# Antibody mutations against a Bacillus group-specific protein

Target, Bacillus group-specific protein (possibly a single domain): MKVLEKKIKKMMMDLKYLMNHGEVDMDIADVRYQKMLFVALEATGKDYTLHLHEQDKSFLSVSLV

Starting antibody Fv, with VH and VL each numbered sequentially: VH: QVQLVQSGAEVKKPGSSVKVSCKASGGTFSDFDPSWVRQAPGQGLEWMGWILSEEGVTNYAQKFQGRVIITADESSNTAYMELNSLKSEDTAVYYCAKEGSTITSSGYIEYRTAFDIWGQGTMVTVSS VL: DIVLTQTPLSLPVSLGDQASISCRSSQSLLNSNGITYLHWYLQKPGQSPKLLIYKVSNRFSGVPDRFSGSGSGTDFTLKISRVEAEDLGVYFCSQSHTPLKTTFGAGTKLELK

Predicted complex (target, then binder):
């Protein structure tokens, strides 16, 4: 429960950041977190793109179109 | 070695519902996030959806949206797939399957996204 | 949804033949992370599918080296250098390009002439 609450809070912060700034980065290796975020992002109906972070290939960048 | 053991065959009438279970047993179980895939007799494979069991987050194929409910019980290491408003076209073998991962010698987790472990399948027959 | 088209749907062979199975995607599977999530499974009669090749060309544990996968973008191939009796069954390609969804090809039945 406590770990799950922290994951949800992190996702909400990342979604807020994405909506405010048009871009957010996430760990490329955390596939489970990526699935969780993308389900929420798909529900918004907004278009987005994914790309490797230009300076640090350990991150995946999500950009609003 | 992890095994996925599914509940037994079912015969259902049109308009009813079915709930198939998939229990992870053997080996180490830490992240049980199965997909459900079905196969009508003589036909190909059709992905239905997945669940992130700890988080309870689901995603369904559009074809099944509104009729399928995937749930999980973390304490029993069991996932369930419920399909409502059954039709004869829903006659199929229903599989649960899990994606594989490997911890590399450097400590990173390599996700394959491929289904490396499958349940034995559950035949659901819908007959009028 | 991304449609995978397999050819041929039926592939009659003699034991010892080379076999080649094609999988074509309706969209490019080149992911922005540089990884292509295109996989191959074998389903023998009366059995669950089993993973053969993941991410285009990686053989799964215990899969003989006579199996190889290749391709990029929209066109992918599974090759069997010398078909053995245990290789008979239905081969499926699968994609998980968007991590949210999976689709399968219709299958290719590898069978004796």
């Amino acid at each position: 429960m406590k770990v799950l609450e922290k994951k949800i809070k992190k996702m909400m912060m990342d979604l807020k950041y994405l909506m405010n700034h048009g871009e957010v980065d996430m760990d490329i290796a955390d596939v489970r977190y990526q699935k969780m975020l993308f389900v929420a992002l798909e529900a918004t109906g907004k278009d987005y793109t994914l790309h490797l972070h230009e300076q640090d290939k350990s991150f995946l960048s999500v950009s609003l179109v | 070695q992890v095994q996925l053991v599914q509940s037994g065959a079912e015969v259902k009438k049109p308009g009813s519902s079915v709930k198939v279970s998939c229990k992870a047993s053997g080996g180490t179980f830490s992240d049980f996030d199965p997909s459900w895939v079905r196969q009508a007799p003589g036909q190909g494979l059709e992905w239905m959806g997945w669940i992130l069991s700890e988080e309870g987050v689901t995603n369904y194929a559009q074809k099944f949206q509104g009729r399928v409910i995937i749930t999980a019980d973390e304490s029993s290491n069991t996932a369930y797939m419920e399909l409502n408003s059954l039709k004869s076209e829903d006659t199929a073998v229903y599989y649960c399957a899990k994606e594989g991962s490997t911890i590399t010698s450097s400590g990173y987790i390599e996700y394959r996204t491929a289904f490396d472990i499958w349940g034995q399948g559950t035949m659901v027959t819908v007959s009028s | 949804d991304i449609v995978l088209t397999q050819t041929p749907l039926s592939l009659p062979v003699s034991l010892g033949d080379q076999a080649s199975i094609s999988c074509r995607s309706s969209q490019s599977l080149l992911n922005s992370n540089g990884i292509t999530y295109l996989h191959w499974y074998l389903q023998k009669p009366g059995q669950s599918p089993k993973l053969l090749i993941y991410k285009v060309s990686n053989r799964f544990s215990g899969v003989p080296d006579r199996f190889s996968g290749s391709g990029s973008g929209t066109d992918f191939t599974l090759k069997i250098s010398r078909v053995e009796a245990e290789d008979l069954g239905v081969y499926f390609c699968s994609q998980s390009h968007t991590p949210l969804k999976t689709t399968f090809g219709a299958g290719t039945k590898l069978e004796l002439k």

All structures and changes in binding described here are computed predictions, not measurements.

## Mutant 1

Problem: What does P to I at position 99 of VL, in CDR-L3, do to the starting design?

Solution: Computed binding goes up, and the mutant becomes the incumbent. Proline touches only the target's K35, while isoleucine also reaches Q34 and F38 on the same helix. The branched hydrocarbon probably covers this surface better, outweighing small contact losses elsewhere in VL.

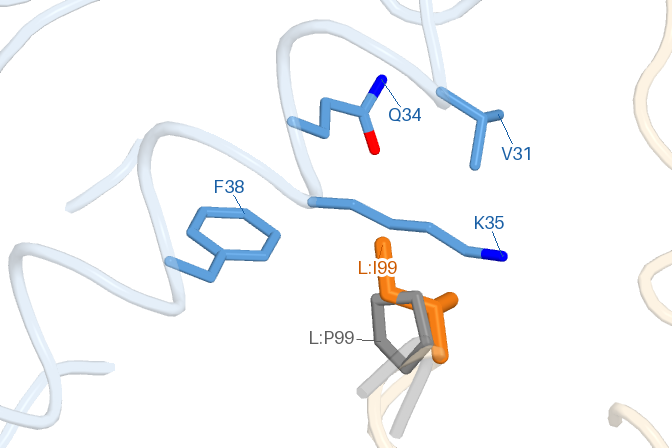
P to I at VL position 99 (old side chain gray, new orange), with target V31, Q34, K35 and F38 in blue. These views use one predicted model apiece and draw its polar contacts as dashes; some don't hold up in repeat predictions, and the text doesn't count them.

## Mutant 2

Problem: How does the incumbent respond to L to D at position 100 of VL, in CDR-L3?

Solution: Predicted affinity falls sharply, so leucine stays. It lies against target K35 and F38, whereas the aspartate mutant cannot be placed reliably. A charged group is probably a poor substitute beside an aromatic ring.

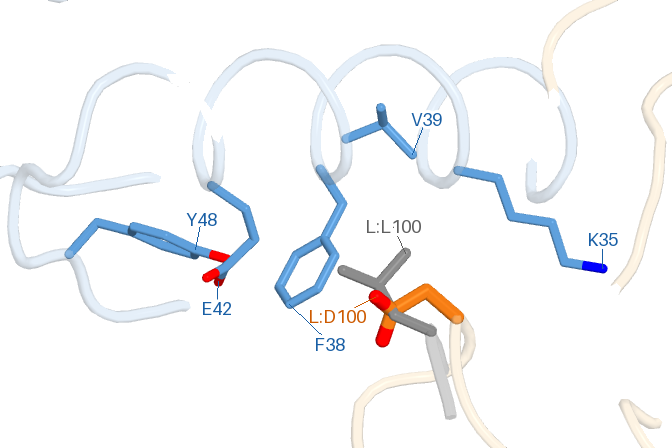
L to D at VL position 100, with target K35, F38, V39 and E42.

## Mutant 3

Problem: What follows from E to D at position 55 of VH, in CDR-H2?

Solution: The predicted effect is negative, and glutamate is kept. Either acid rests on target L4 and M36 and forms salt bridges with K7 and R32. VH E54 even gains a bridge to R32. The contacts do not explain the decline, though a shorter side chain may meet its partners less comfortably.

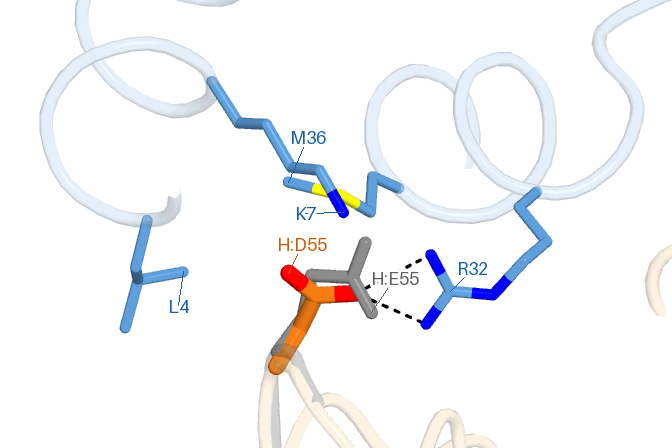
E to D at VH position 55, with target L4, K7, R32 and M36.

## Mutant 4

Problem: VL takes N to Q at position 31 and S to Y at position 32, both in CDR-L1, plus H to F at position 97 in CDR-L3. What happens?

Solution: This mutant is more likely to bind, by the model, and all three mutations carry forward. Serine hydrogen-bonds to the backbone of target L50. Tyrosine instead spreads across the target's loop residue I28 and strand residues L50, H51 and L60. Positions 31 and 97 make no lasting contact before or after, so the ring is the likeliest contributor, but this mutant alone cannot establish that.

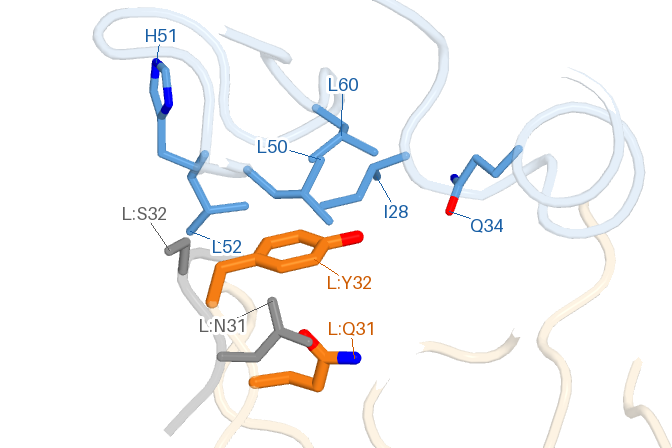
S to Y at VL position 32 and N to Q at 31, with target I28, L50, H51 and L60.

## Mutant 5

Problem: What comes of combining E to Q at position 55 and N to V at position 59 of VH (CDR-H2) with N to Y at position 33 of VL (CDR-L1)?

Solution: Computed binding drops steeply, and none is adopted. In the incumbent, VH E55 pairs with target K7 and R32, VH N59 touches V39, and VL N33 grazes I28 and L52. The mutant yields no dependable complex. Neutral glutamine cannot form salt bridges, a plausible cost, but the mutations' effects cannot be separated.

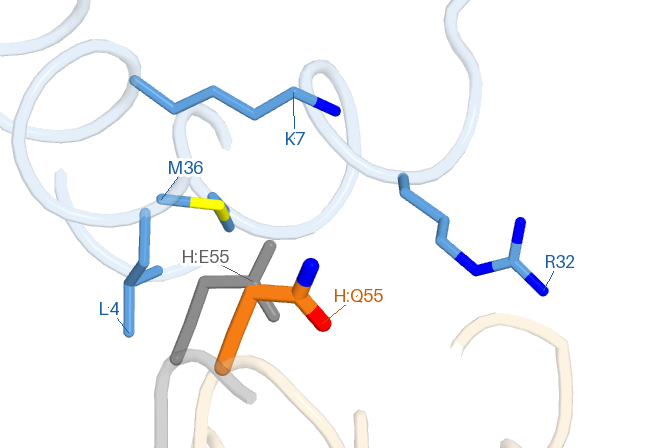
E to Q at VH position 55, with target L4, K7, R32 and M36.

## Mutant 6

Problem: What is the effect of reversing one mutation, with Y to S at position 32 of VL?

Solution: Predicted affinity falls, so tyrosine remains. Serine hydrogen-bonds to the backbone of target L50 and H51, but gives up I28 and L60. This isolates the tyrosine's benefit and suggests that covering the largely hydrophobic patch is worth more than those hydrogen bonds.

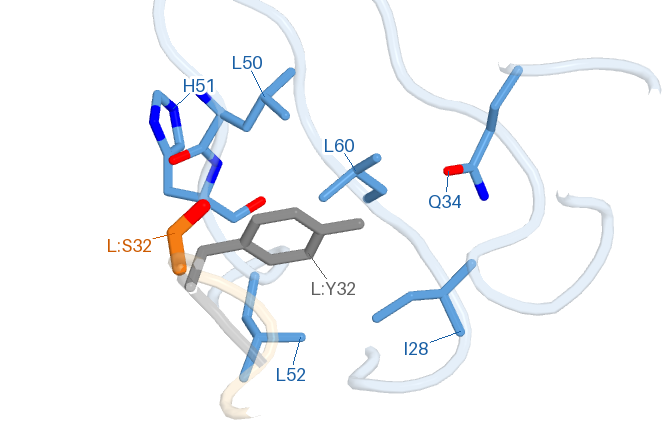
Y to S at VL position 32, with target I28, L50, H51 and L60.

## Mutant 7

Problem: How does T to Y at position 113 of VH, in CDR-H3, compare with the incumbent?

Solution: The predicted effect is positive, making this the new incumbent. Threonine has no steady partner on the target, while tyrosine reaches the helix residue V31. The larger side chain probably helps by burying more nonpolar surface.

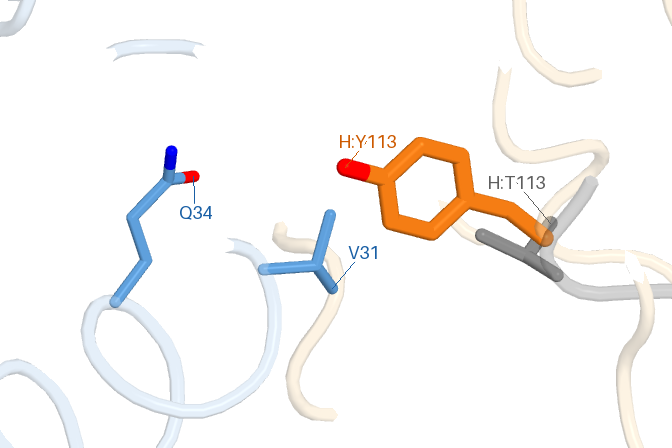
T to Y at VH position 113, with target V31 and Q34.

## Mutant 8

Problem: VH takes R to Y at position 112 and A to G at position 114, in CDR-H3, while VL takes L to D at position 100. How does this fare?

Solution: It is much less likely to bind, by the model, and the incumbent stands. Neither VH position holds a target contact before or after. VL L100 lies against target K35, F38 and E42, but aspartate retains only F38, and VH V57 loses target V39. Given mutant 2, the aspartate could account for the decline, though the VH mutations may contribute.

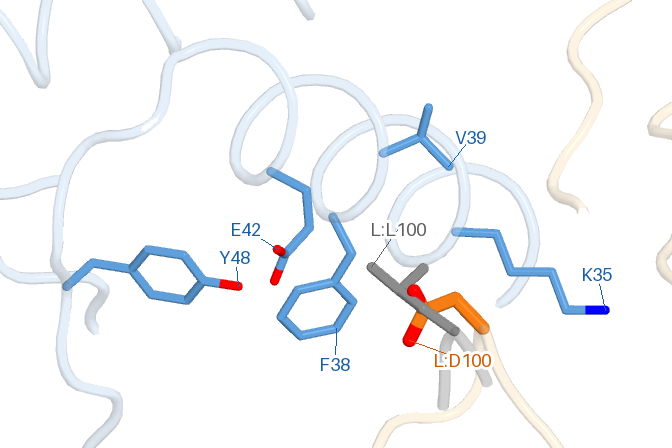
L to D at VL position 100, with target K35, F38, V39 and E42.

## Mutant 9

Problem: What does T to L at position 98 of VL, in CDR-L3, do?

Solution: Computed binding goes far down, so threonine is retained. Leucine reaches target L50, where threonine has no regular contact. However, VL I99 loses target F38, VL Y32 loses H51, and VH L52 loses M36. The added bulk seems to disturb the fit elsewhere.

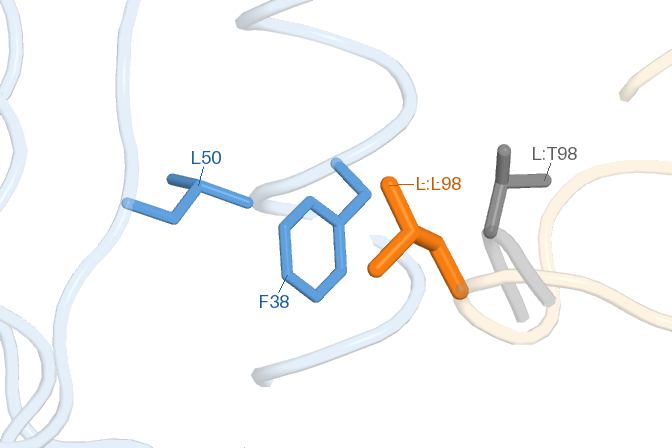
T to L at VL position 98, with target F38 and L50.

## Mutant 10

Problem: What results from N to E at position 59 of VH, in CDR-H2?

Solution: The predicted effect is strongly negative, and asparagine stays. It sits against target V39, which glutamate only brushes. Placing a charge beside valine, with no salt bridge to compensate, is probably costly.

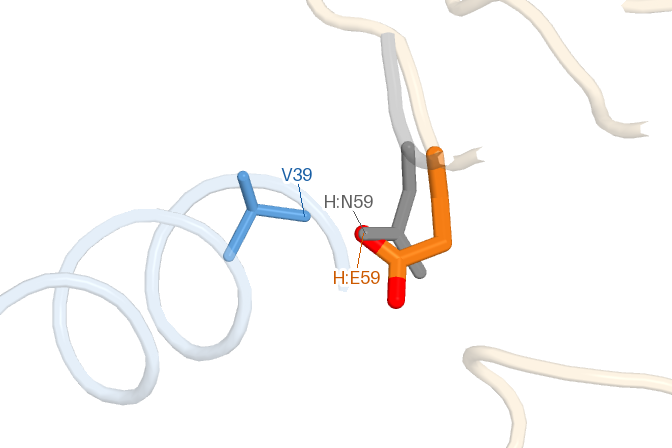
N to E at VH position 59, with target V39.

## Mutant 11

Problem: What does L to D at position 100 of VL do alone, now that the incumbent carries VL Y32 and VH Y113?

Solution: Predicted affinity again falls steeply, and the mutation is dropped. Leucine's contacts with target K35, F38 and E42 disappear, and aspartate finds no stable replacement. It probably lacks the necessary nonpolar surface and may also repel E42.

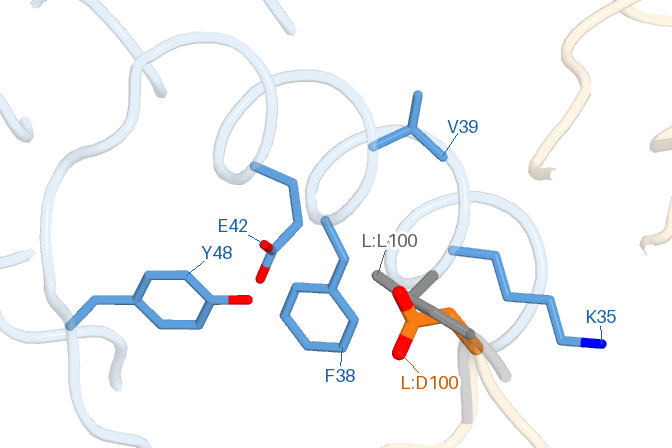
L to D at VL position 100, with target K35, F38, V39 and E42.

## Mutant 12

Problem: How does S to D at position 30 of VH, in CDR-H1, affect the design?

Solution: Computed binding is about the same, and the incumbent is kept. S30 makes a backbone hydrogen bond to target R32, while D30 has no persistent contact. That bond appears to matter little.

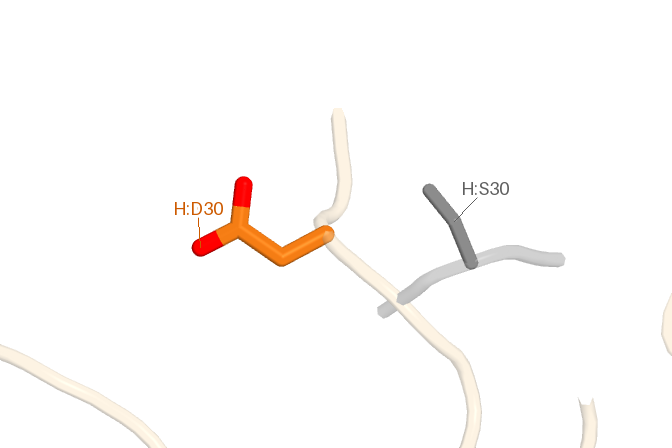
S to D at VH position 30, with the old binder laid onto the new pose and no target residue close enough to draw.

## Mutant 13

Problem: What happens with F to S at position 29 of VH (CDR-H1), together with Y to S at position 32 and N to D at position 33 of VL (CDR-L1)?

Solution: The mutant is less likely to bind, by the model, and is set aside. VH position 29 has no steady contact either way, and VL position 33 only skims the target. VL S32 hydrogen-bonds to the target backbone at L50 and L52 but loses the ring's packing on I28 and L60. This agrees with mutant 6, although the other mutations may play a part.

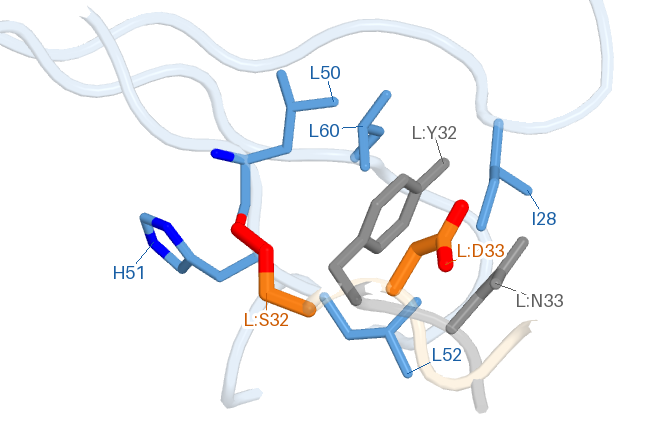
Y to S at VL position 32 and N to D at 33, with target I28, L50, H51, L52 and L60.

## Mutant 14

Problem: What about L to R at position 100 of VL?

Solution: Computed binding goes down sharply, leaving leucine in place. Its packing on target K35, F38 and E42 gives way to an uncertain pose. Arginine could in principle pair with E42, but the results for both charges suggest that this site prefers a nonpolar side chain.

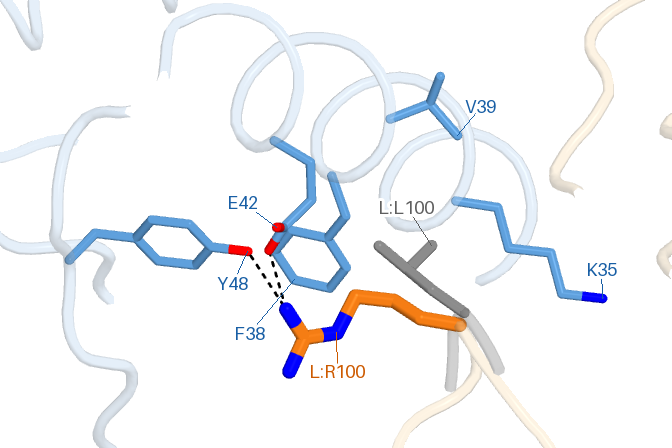
L to R at VL position 100, with target K35, F38, V39 and E42.

## Mutant 15

Problem: VH takes N to E at position 59, and VL takes Y to R at position 32 and L to K at position 100. What is the result?

Solution: Predicted affinity falls far below the incumbent's, so none is kept. The original residues rest on target V39, the patch around L50, and F38, respectively, while the mutant has no reliable placement. Each mutation brings charge to a largely nonpolar contact, but their individual costs cannot be separated here.

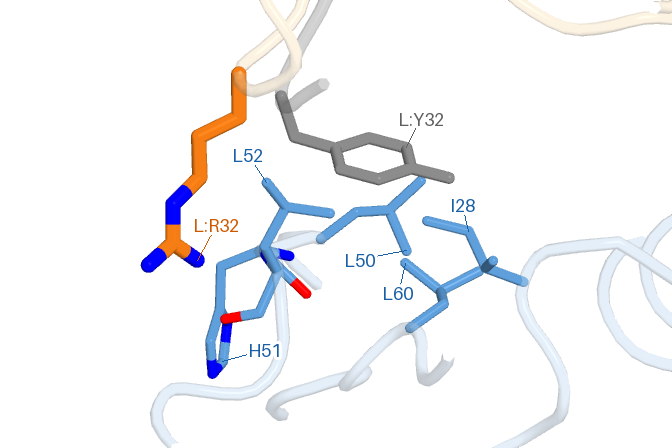
Y to R at VL position 32, with the mutant laid onto the earlier design's pose beside target I28, L50, H51, L52 and L60.

## What this target wants

The best design is mutant 7, carrying Q31, Y32, F97 and I99 in VL and Y113 in VH. It is much more likely to bind than the starting design, by the model, and its predicted interface is moderately confident.

Its sequence: VH: QVQLVQSGAEVKKPGSSVKVSCKASGGTFSDFDPSWVRQAPGQGLEWMGWILSEEGVTNYAQKFQGRVIITADESSNTAYMELNSLKSEDTAVYYCAKEGSTITSSGYIEYRYAFDIWGQGTMVTVSS VL: DIVLTQTPLSLPVSLGDQASISCRSSQSLLQYNGITYLHWYLQKPGQSPKLLIYKVSNRFSGVPDRFSGSGSGTDFTLKISRVEAEDLGVYFCSQSFTILKTTFGAGTKLELK

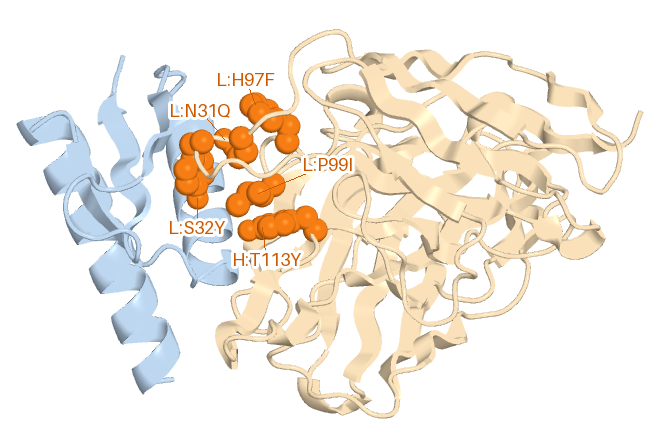
The whole final complex, target pale blue and binder pale orange, with side chains that differ from the start as orange spheres.

The predictions favor hydrophobic side chains against the target helix: VL I99 and L100 on F38 and the stem of K35, and VH Y113 beside Y111 on V31. On the target's strands, they favor a broad aromatic side chain, VL Y32, over a small hydrogen-bonding one.

They favor glutamate over aspartate at VH position 55, facing target K7 and R32. VH D33 and E99 form salt bridges with target R32 and K35, and VH W50, L52 and V57 together cover K35, M36 and V39, though none of these residues is tested by mutation.

By the same predictions, the things to avoid are either charge at VL position 100, glutamate at VH position 59, and leucine at VL position 98, where a new contact comes at the expense of established ones.